# Minibinder swaps against a diphosphokinase

The target is 2-amino-4-hydroxy-6-hydroxymethyldihydropteridine diphosphokinase from Actinomycetota.

Target sequence: MSAPRRAYLGLGSNEGDRLVLLQDAIDGLGATPGVKVADVSPVYETEPVGGPPQGEYLNAVVAVDTTLSPRDLLDVAKRLEGDAGRDPAGERWGPRPLDIDIVLVGHELVNEPDLVVPHERLFERHFVLAPLADLDPALAVVPRGGWRGVERTTLLLSLPATQ

Starting binder: MKNLLEKLDKFYKELSKDYPDVAESEDFKKVYEKLSKLFEAGPDPEAAVDVFADFIDSTSLRVILYTILRSVLPPEELKKFAEKVNNQ

Folding the sequences together gives this model.
Amino acid sequence: MSAPRRAYLGLGSNEGDRLVLLQDAIDGLGATPGVKVADVSPVYETEPVGGPPQGEYLNAVVAVDTTLSPRDLLDVAKRLEGDAGRDPAGERWGPRPLDIDIVLVGHELVNEPDLVVPHERLFERHFVLAPLADLDPALAVVPRGGWRGVERTTLLLSLPATQ
Amino acid sequence: MKNLLEKLDKFYKELSKDYPDVAESEDFKKVYEKLSKLFEAGPDPEAAVDVFADFIDSTSLRVILYTILRSVLPPEELKKFAEKVNNQ
């Protein structure tokens, strides 16, 4: 078996109980064979591109140790996104309110239409860079004047209880 | 691929305009200088892999390098680069 590699996943939610949805994603990742959640960043509130002027997203980054390929991680992410849009009682809710992005997977380089790793235009996306830098400052260059369009919150996320 | 220096210069100018803090960072300067010298000697995807290996221990440098290469290399050359790196 291959040794696990460090990966980073971006989490975002802009509808519903946003913090619960982020925590459910973290718990779902921890329940995935071949994935262990190693750390979770502070939570940021960000302004959506092209949306209202007030912040609507909560964003965080999760560090995982994984034996999965980038493609397999994407499949997990898509499943968890789908679960977040589903009523447990079997009725469908509206749009899926959870986004999970693959940011980094070890040293992997992937350039496919539906999967780009490292994340496309990462250096522009402060809602990923700010929480990523909190997990490891060597992973991002902090711009002069600080992060823009994001505000660190006092909201907390937890490692999964079991993995 | 004799226009790689021109594409690299264009990338730098756009980055400097839109994201000056990144363009002025030591990490970006290191990657940019190595790629500039490499492309001056002639386009060589194998030599770009060697530059990537020099930065293997710095995620920031690797992200910058790959972002530049994605912007300046043709897709088939980028795929060859990614395959070689991923087999390291």
């Amino acid at each position: 078996m291959s040794a696990p590699r460090r990966a980073y996943l971006g989490l975002g939610s802009n509808e519903g109980d946003r913090l619960v949805l982020l925590q459910d994603a973290i718990d779902g990742l921890g329940a995935t064979p071949g994935v262990k959640v190693a750390d979770v960043s502070p939570v940021y509130e960000t302004e959506p591109v092209g949306g209202p002027p007030q912040g609507e997203y909560l964003n965080a980054v999760v560090a995982v140790d994984t034996t999965l390929s980038p493609r397999d991680l994407l499949d997990v992410a898509k499943r968890l996104e789908g679960d977040a849009g589903r009523d447990p009682a079997g009725e469908r809710w509206g749009p899926r309110p959870l986004d999970i992005d693959i940011v980094l997977v070890g040293h992997e380089l992937v350039n496919e239409p539906d999967l780009v790793v490292p994340h496309e235009r990462l250096f522009e996306r402060h809602f990923v860079l700010a929480p990523l830098a909190d997990l490891d400052p060597a992973l991002a260059v902090v711009p002069r004047g600080g992060w823009r369009g994001v505000e660190r919150t006092t909201l907390l996320l937890s490692l999964p209880a079991t993995q | 691929m004799k226009n790689l220096l021109e594409k690299l210069d264009k990338f730098y100018k756009e980055l400097s305009k839109d994201y000056p803090d990144v363009a002025e960072s030591e990490d970006f300067k290191k990657v940019y200088e190595k790629l500039s010298k490499l492309f001056e000697a002639g386009p060589d995807p194998e030599a770009a892999v060697d530059v990537f290996a020099d930065f293997i221990d710095s995620t920031s440098l690797r992200v910058i390098l790959y972002t530049i290469l994605r912007s300046v290399l043709p897709p088939e050359e980028l795929k060859k680069f990614a395959e070689k790196v991923n087999n390291q």

All structures and binding changes here are computed predictions, and none has been checked by measurement.

## The binder's loops and flanking helices

The modeled complex suggests that D21->E with T59->V leaves binding about unchanged. Binder V59 rests on target L104 and L139 just as the similarly shaped threonine does. In helix 2, E21 only grazes target P143 and R144, where D21 packs against them. The starting design remains the parent.

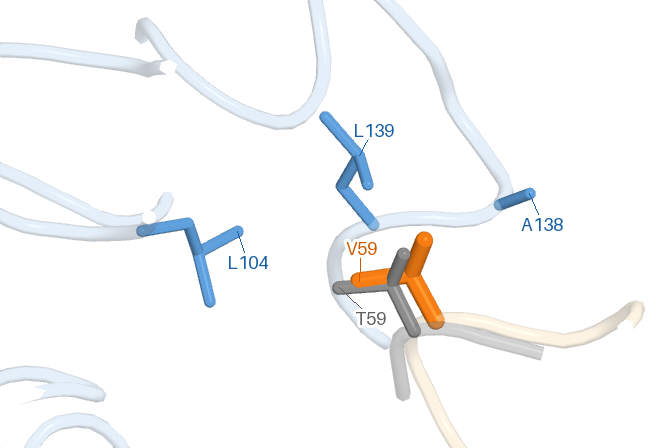
T59->V beside target L104, A138 and L139, with the old side chain gray, the new one orange and target residues blue. Only one of the repeated predictions is pictured each time, with dashes for its possible hydrogen bonds; a bond that most other predictions lack is treated as absent in the text.

For D27->Y with I56->L, the predicted binding outlook is strongly negative. In the parent, helix 3's D27 brushes target V141 and loop residue I56 lies against target H107. The mutant has no reliable placement, so contacts cannot show which swap is responsible.

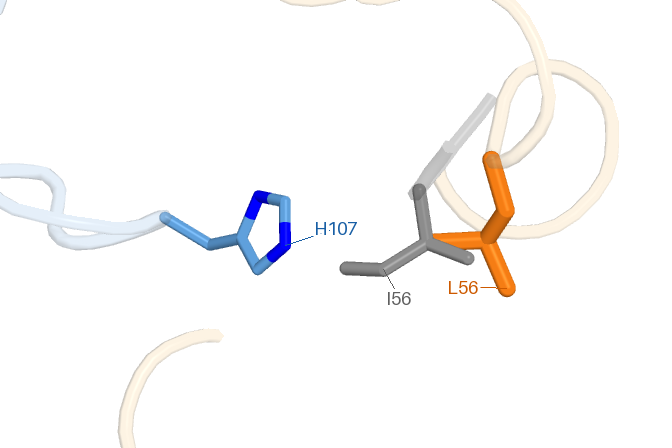
I56->L beside target H107.

With L78->K and N86->R, the binder is expected to underperform the parent. These helix 6 swaps put long, charged side chains where L78 leans on target N111 and N86 hydrogen-bonds to the backbone of target L109. Either contact could suffer, but the mutant's pose is too uncertain to tell.

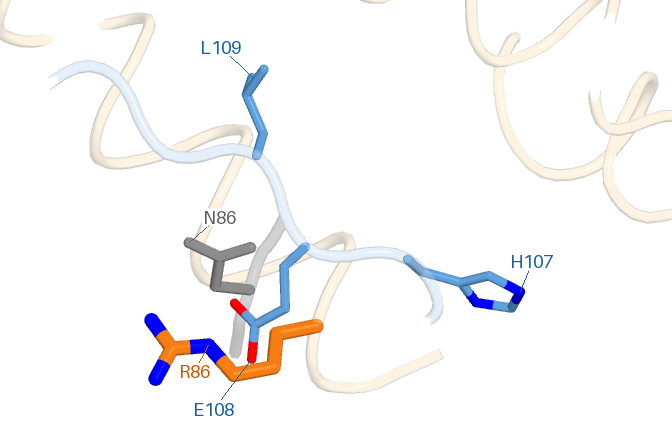
N86->R near target H107, E108 and L109.

With Y19->R and N86->Y in place, the modeled binder plausibly binds much worse. The parent's loop residue Y19 packs against target F123 and E124 and hydrogen-bonds to the latter. Arginine lacks its ring, and tyrosine at 86 lacks asparagine's small amide. No dependable pose emerges to separate these effects.

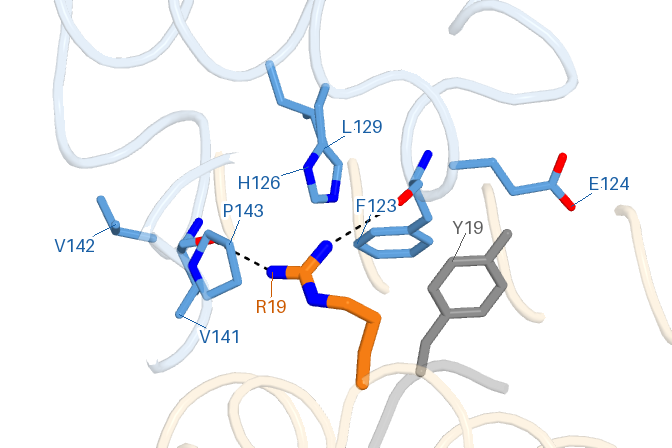
Y19->R among target residues including F123, E124, L129 and V141.

The mutant combining Y66->L, R70->W and N86->H is predicted to show weaker binding than the parent. In helix 5, Y66 covers target L109 and P118, while R70 skims target N111, V116 and E120. The swaps remove a ring, a charge and the amide at 86 together, and the complex is too uncertain to assign blame.

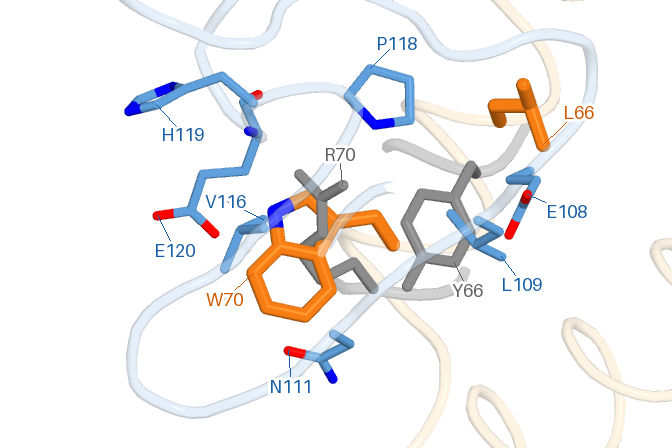
R70->W and Y66->L near target L109, N111, V116, P118 and E120.

## Helix 5 and the target's R144 loop

The modeled complex suggests that D21->N with R62->M makes little difference to binding. Binder M62 lies on target H107 as arginine does, while N21 leaves target P143 and R144 and just reaches V142. The backbones of binder S16 and K17 gain hydrogen bonds to target R144, and Y19 meets target V141. However, binder F52, T59 and V63 lose their packing on target L109, L104 and P118, respectively. These shifts may cancel, and the parent stays.

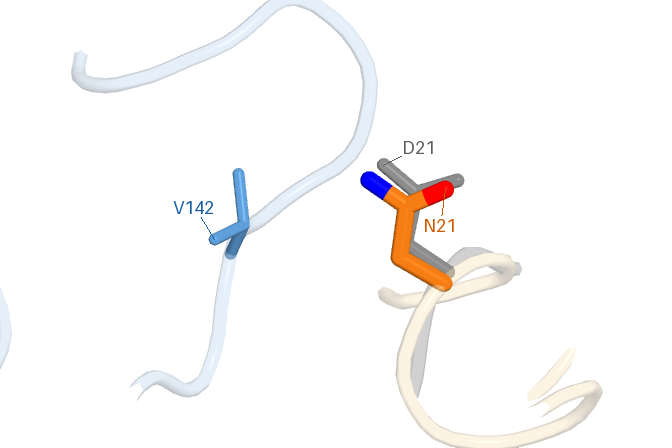
D21->N near target V142, with the old binder laid onto the new pose.

For S60->I with T67->L, the computed binding outlook is strongly positive. Both swaps replace small polar side chains in helix 5 with larger hydrophobic ones. I60 keeps serine's contact with target L139 and extends to V141, while L67 takes over threonine's place on target F123. Binder S16 and K17 gain backbone hydrogen bonds to target R144 and Y19 reaches target L129, though V63 leaves target L122. Better coverage of this nonpolar surface probably explains the gain, but neither swap is tested alone. This mutant becomes the parent.

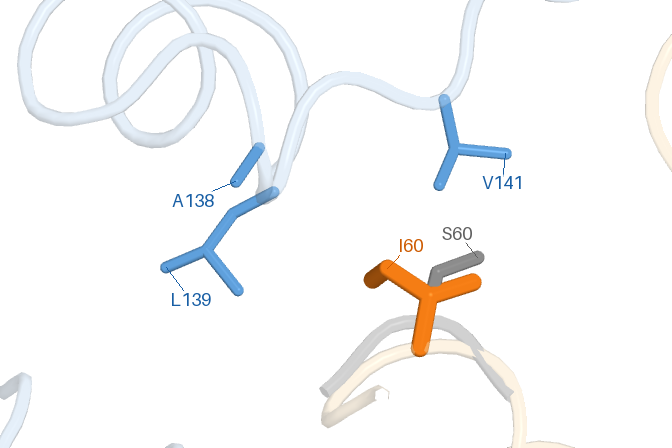
S60->I beside target A138, L139 and V141.

## Helix 6 against target L109

With A82->V included, the binder is expected to outbind the parent. Alanine and valine both pack on target L109, so the partner is unchanged. Valine's extra methyl groups presumably fit the leucine more snugly. The swap is carried forward into the new parent.

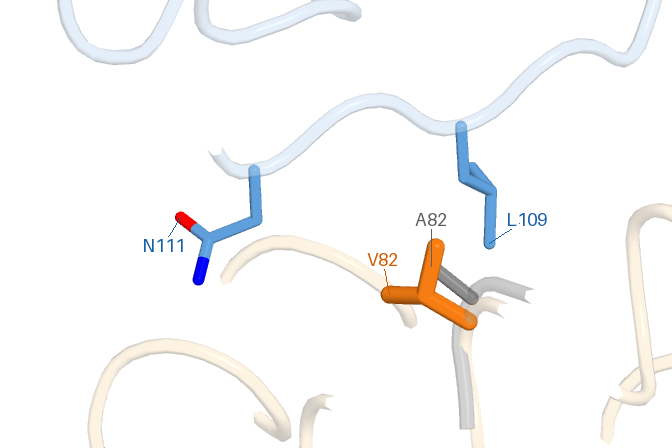
A82->V beside target L109 and N111.

With V82->P in place, the modeled binder plausibly binds far worse. Proline still touches target L109, but it lacks a backbone NH and likely distorts helix 6. Binder R62 loses its hydrogen bond to target H107, and V63 and R70 stop packing on target F123 and E120, respectively. New contacts from binder L15 to target F123 and from N86 to target E108 apparently do not compensate. Valine stays.

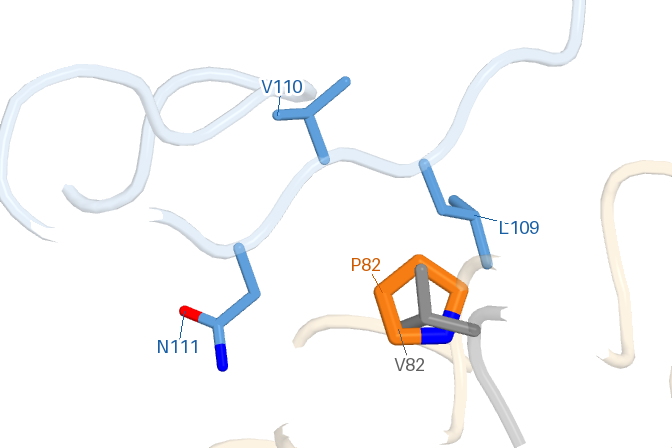
V82->P beside target L109, V110 and N111.

## Around target P118, F123 and E120

The mutant with F52->P and V63->I is predicted to show much weaker binding than the parent. In helix 4, F52 packs on target L109, whereas proline makes no lasting contact and may bend the helix. Binder I63 keeps target P118 and F123 and adds L104 and L122. Yet binder S16, Y19 and I56 let go of target R144, L129 and H107, respectively. Extra local contacts do not ensure a better interface, though isoleucine's own effect is unknown.

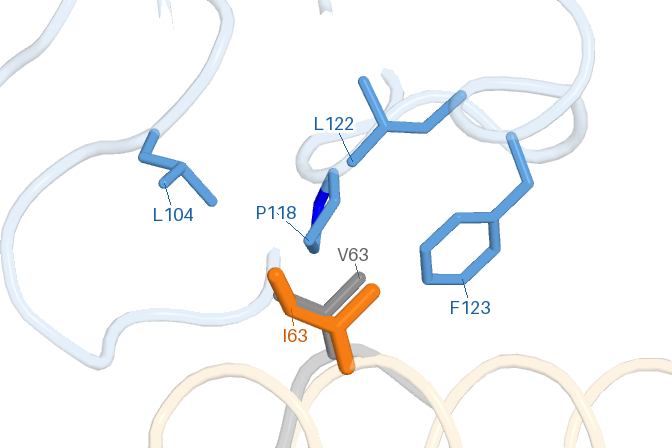
V63->I among target L104, P118, L122 and F123.

The modeled complex suggests that Y19->D with V63->G greatly loosens binding. In this parent, Y19 hydrogen-bonds to the backbone of target F123 and nestles among F123, L129, V141, V142 and P143. Aspartate only brushes target F123 and E124, and glycine hardly reaches valine's partners, target P118 and F123. Binder residues 16 to 18 also lose their backbone hydrogen bonds to target R144. Both swaps strip away nonpolar bulk, which likely unseats this side of the interface.

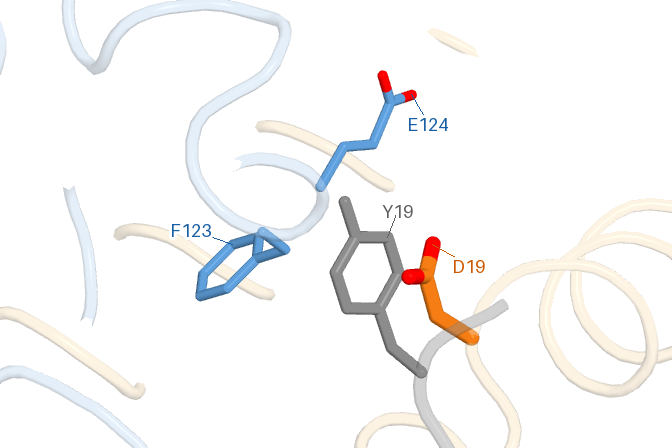
Y19->D near target F123 and E124, with the old binder laid onto the new pose.

For S58->N, the predicted binding outlook is neutral. Neither side chain at this binder loop position stays in contact with the target, which fits the lack of effect. The parent keeps serine.

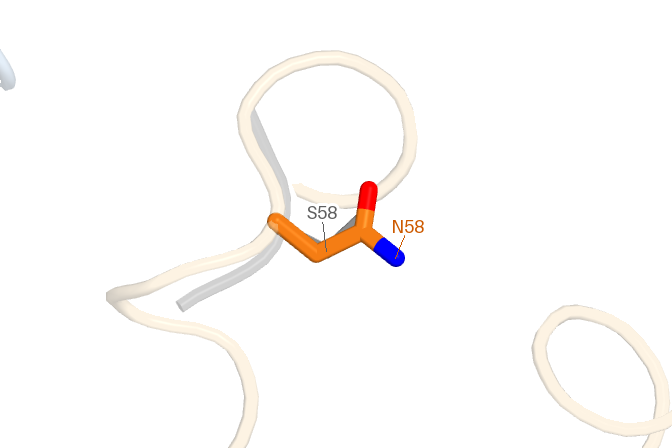
S58->N, with no target residue close enough to draw.

With I56->R, I60->E and R70->F, the binder is expected to fall far short of the parent. Charges replace the isoleucines that lie on target H107 and on L139 and V141. Phenylalanine cannot reproduce this parent's R70 contacts, a hydrogen bond to target N111 and a salt bridge to target E120. Each swap looks chemically mismatched, but without a trustworthy pose that remains an inference.

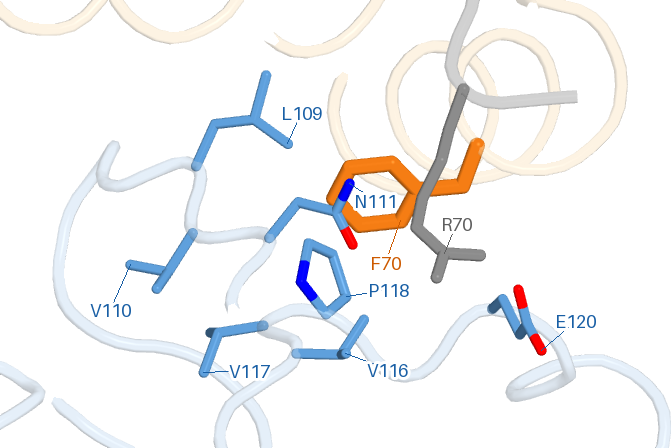
R70->F near target residues including N111, V116 and E120.

With S16->R and D18->S in place, the modeled binder plausibly binds about the same. Both helix 1 positions hydrogen-bond to target R144 through their backbones, before and after the swaps, which probably explains the tolerance. Neither swap is kept.

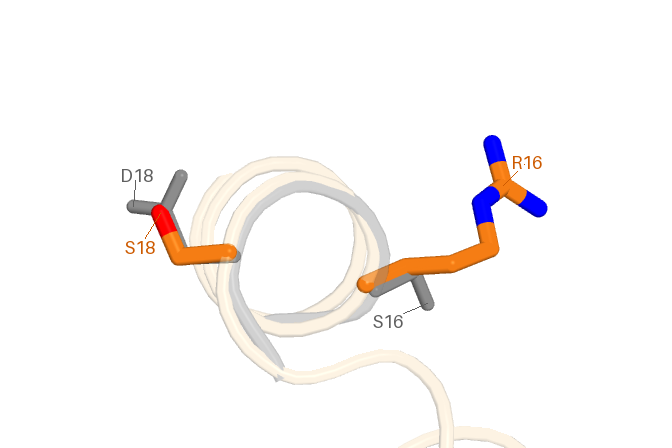
D18->S and S16->R, with no target residue close enough to draw.

The mutant with R70->S and V82->F is predicted to show far weaker binding than the parent. Short S70 gives up arginine's hold on target N111, V116 and E120. Binder F82 touches target L109 and N111, but neighboring F81 loses L109, and V63 loses target F123. Binder L15 gains target F123 and Y66 gains a hydrogen bond to the target's P118 backbone. The lost salt bridge and crowding at 82 could both contribute.

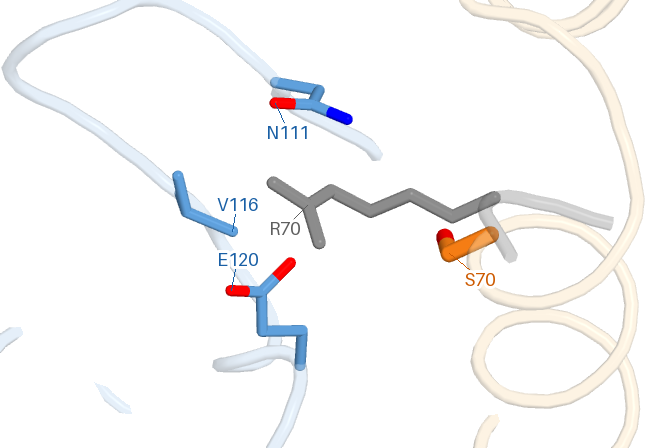
R70->S near target N111, V116 and E120.

## Around target H107 and L109

The modeled complex suggests that E14->K, D21->E and R62->E together tighten binding. Binder positions 14 and 21 have no persistent target contact before or after. E62 packs on target H107 and hydrogen-bonds to it, as R62 does, so the contacts do not explain the gain. Glutamate may suit the histidine better, but no mutant isolates that swap. All three enter the new parent.

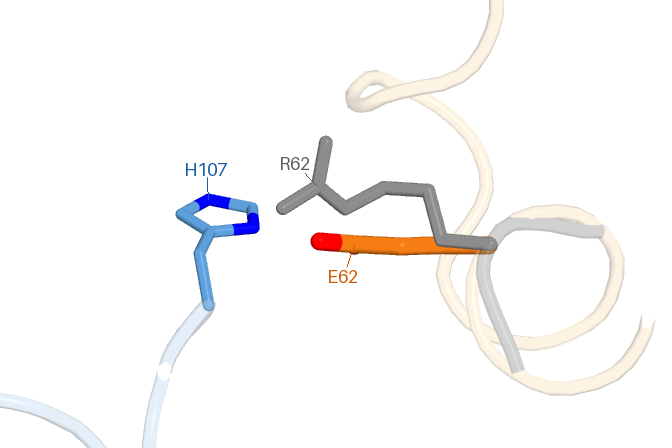
R62->E beside target H107.

For D18->E, T59->I and N86->V, the computed binding outlook is strongly negative. Binder E18 keeps its backbone bond to target R144 and adds P143, I59 extends from target L139 to L104 and H107, and L78 gains target N111. However, V86 only grazes target L109, losing asparagine's hydrogen bond to that backbone. This loss may outweigh the added packing, although crowding at 59 is also possible.

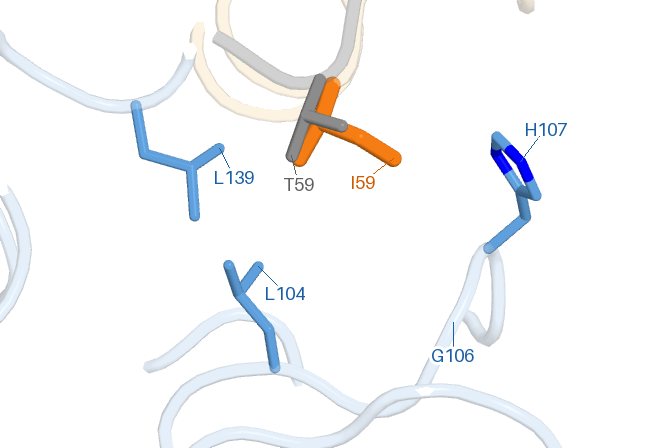
T59->I among target L104, G106, H107 and L139.

With V82->Y and N86->Y, the binder is expected to underperform the parent by a wide margin. Y82 still meets target L109, while Y86 trades the backbone hydrogen bond for packing on target H107. Binder I60 gains target F123, but F52 and F81 come off target L109, and Y66 off target V116. The bulky rings probably disrupt the cluster around that leucine, and the parent stays.

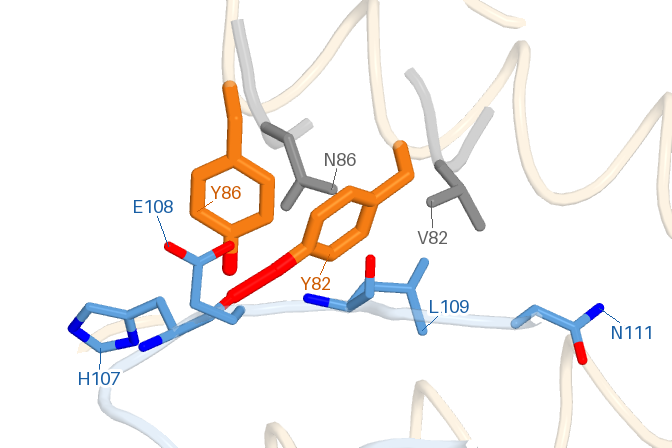
V82->Y and N86->Y near target H107, E108, L109 and N111.

## What the target favors

The best design carries E14->K, D21->E, S60->I, R62->E, T67->L and A82->V. It is predicted to bind far better than the starting binder, with a confidently modeled interface.

Best design: MKNLLEKLDKFYKKLSKDYPEVAESEDFKKVYEKLSKLFEAGPDPEAAVDVFADFIDSTILEVILYLILRSVLPPEELKKFVEKVNNQ

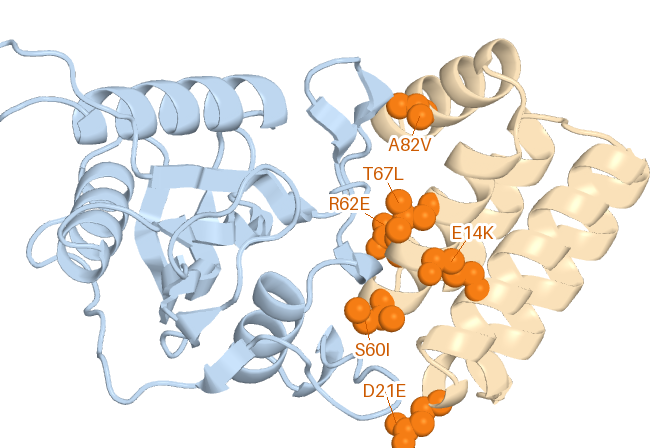
The whole final complex, with the target pale blue, the binder pale orange and side chains that differ from the start as orange spheres.

The predictions favor hydrophobic side chains along binder helix 5: I60 on target L139 and V141, with V63, I64 and L67 on target F123. Binder Y19 supplies an aromatic ring against the same patch. Target L109 sits among binder F52, Y66, F81, V82 and V85, and at 82 the compact valine does better than alanine.

The favored design also has specific polar contacts: binder R70 to target N111 and E120, N86 to the target's L109 backbone, and E62 to target H107, beside I56. Every mutant replacing Y19, R70 or N86 is predicted to bind worse, though each includes other swaps. Binder residues 16 to 18 hold target R144 through their backbones, and the side chains at 16, 18 and 58 appear more tolerant of change.

The predictions argue most directly against proline at 82. From combined swaps, they also caution against proline at 52, large rings at 82 or 86, charges at 56 and 60, and shrinking the side chains at 19, 63 or 70.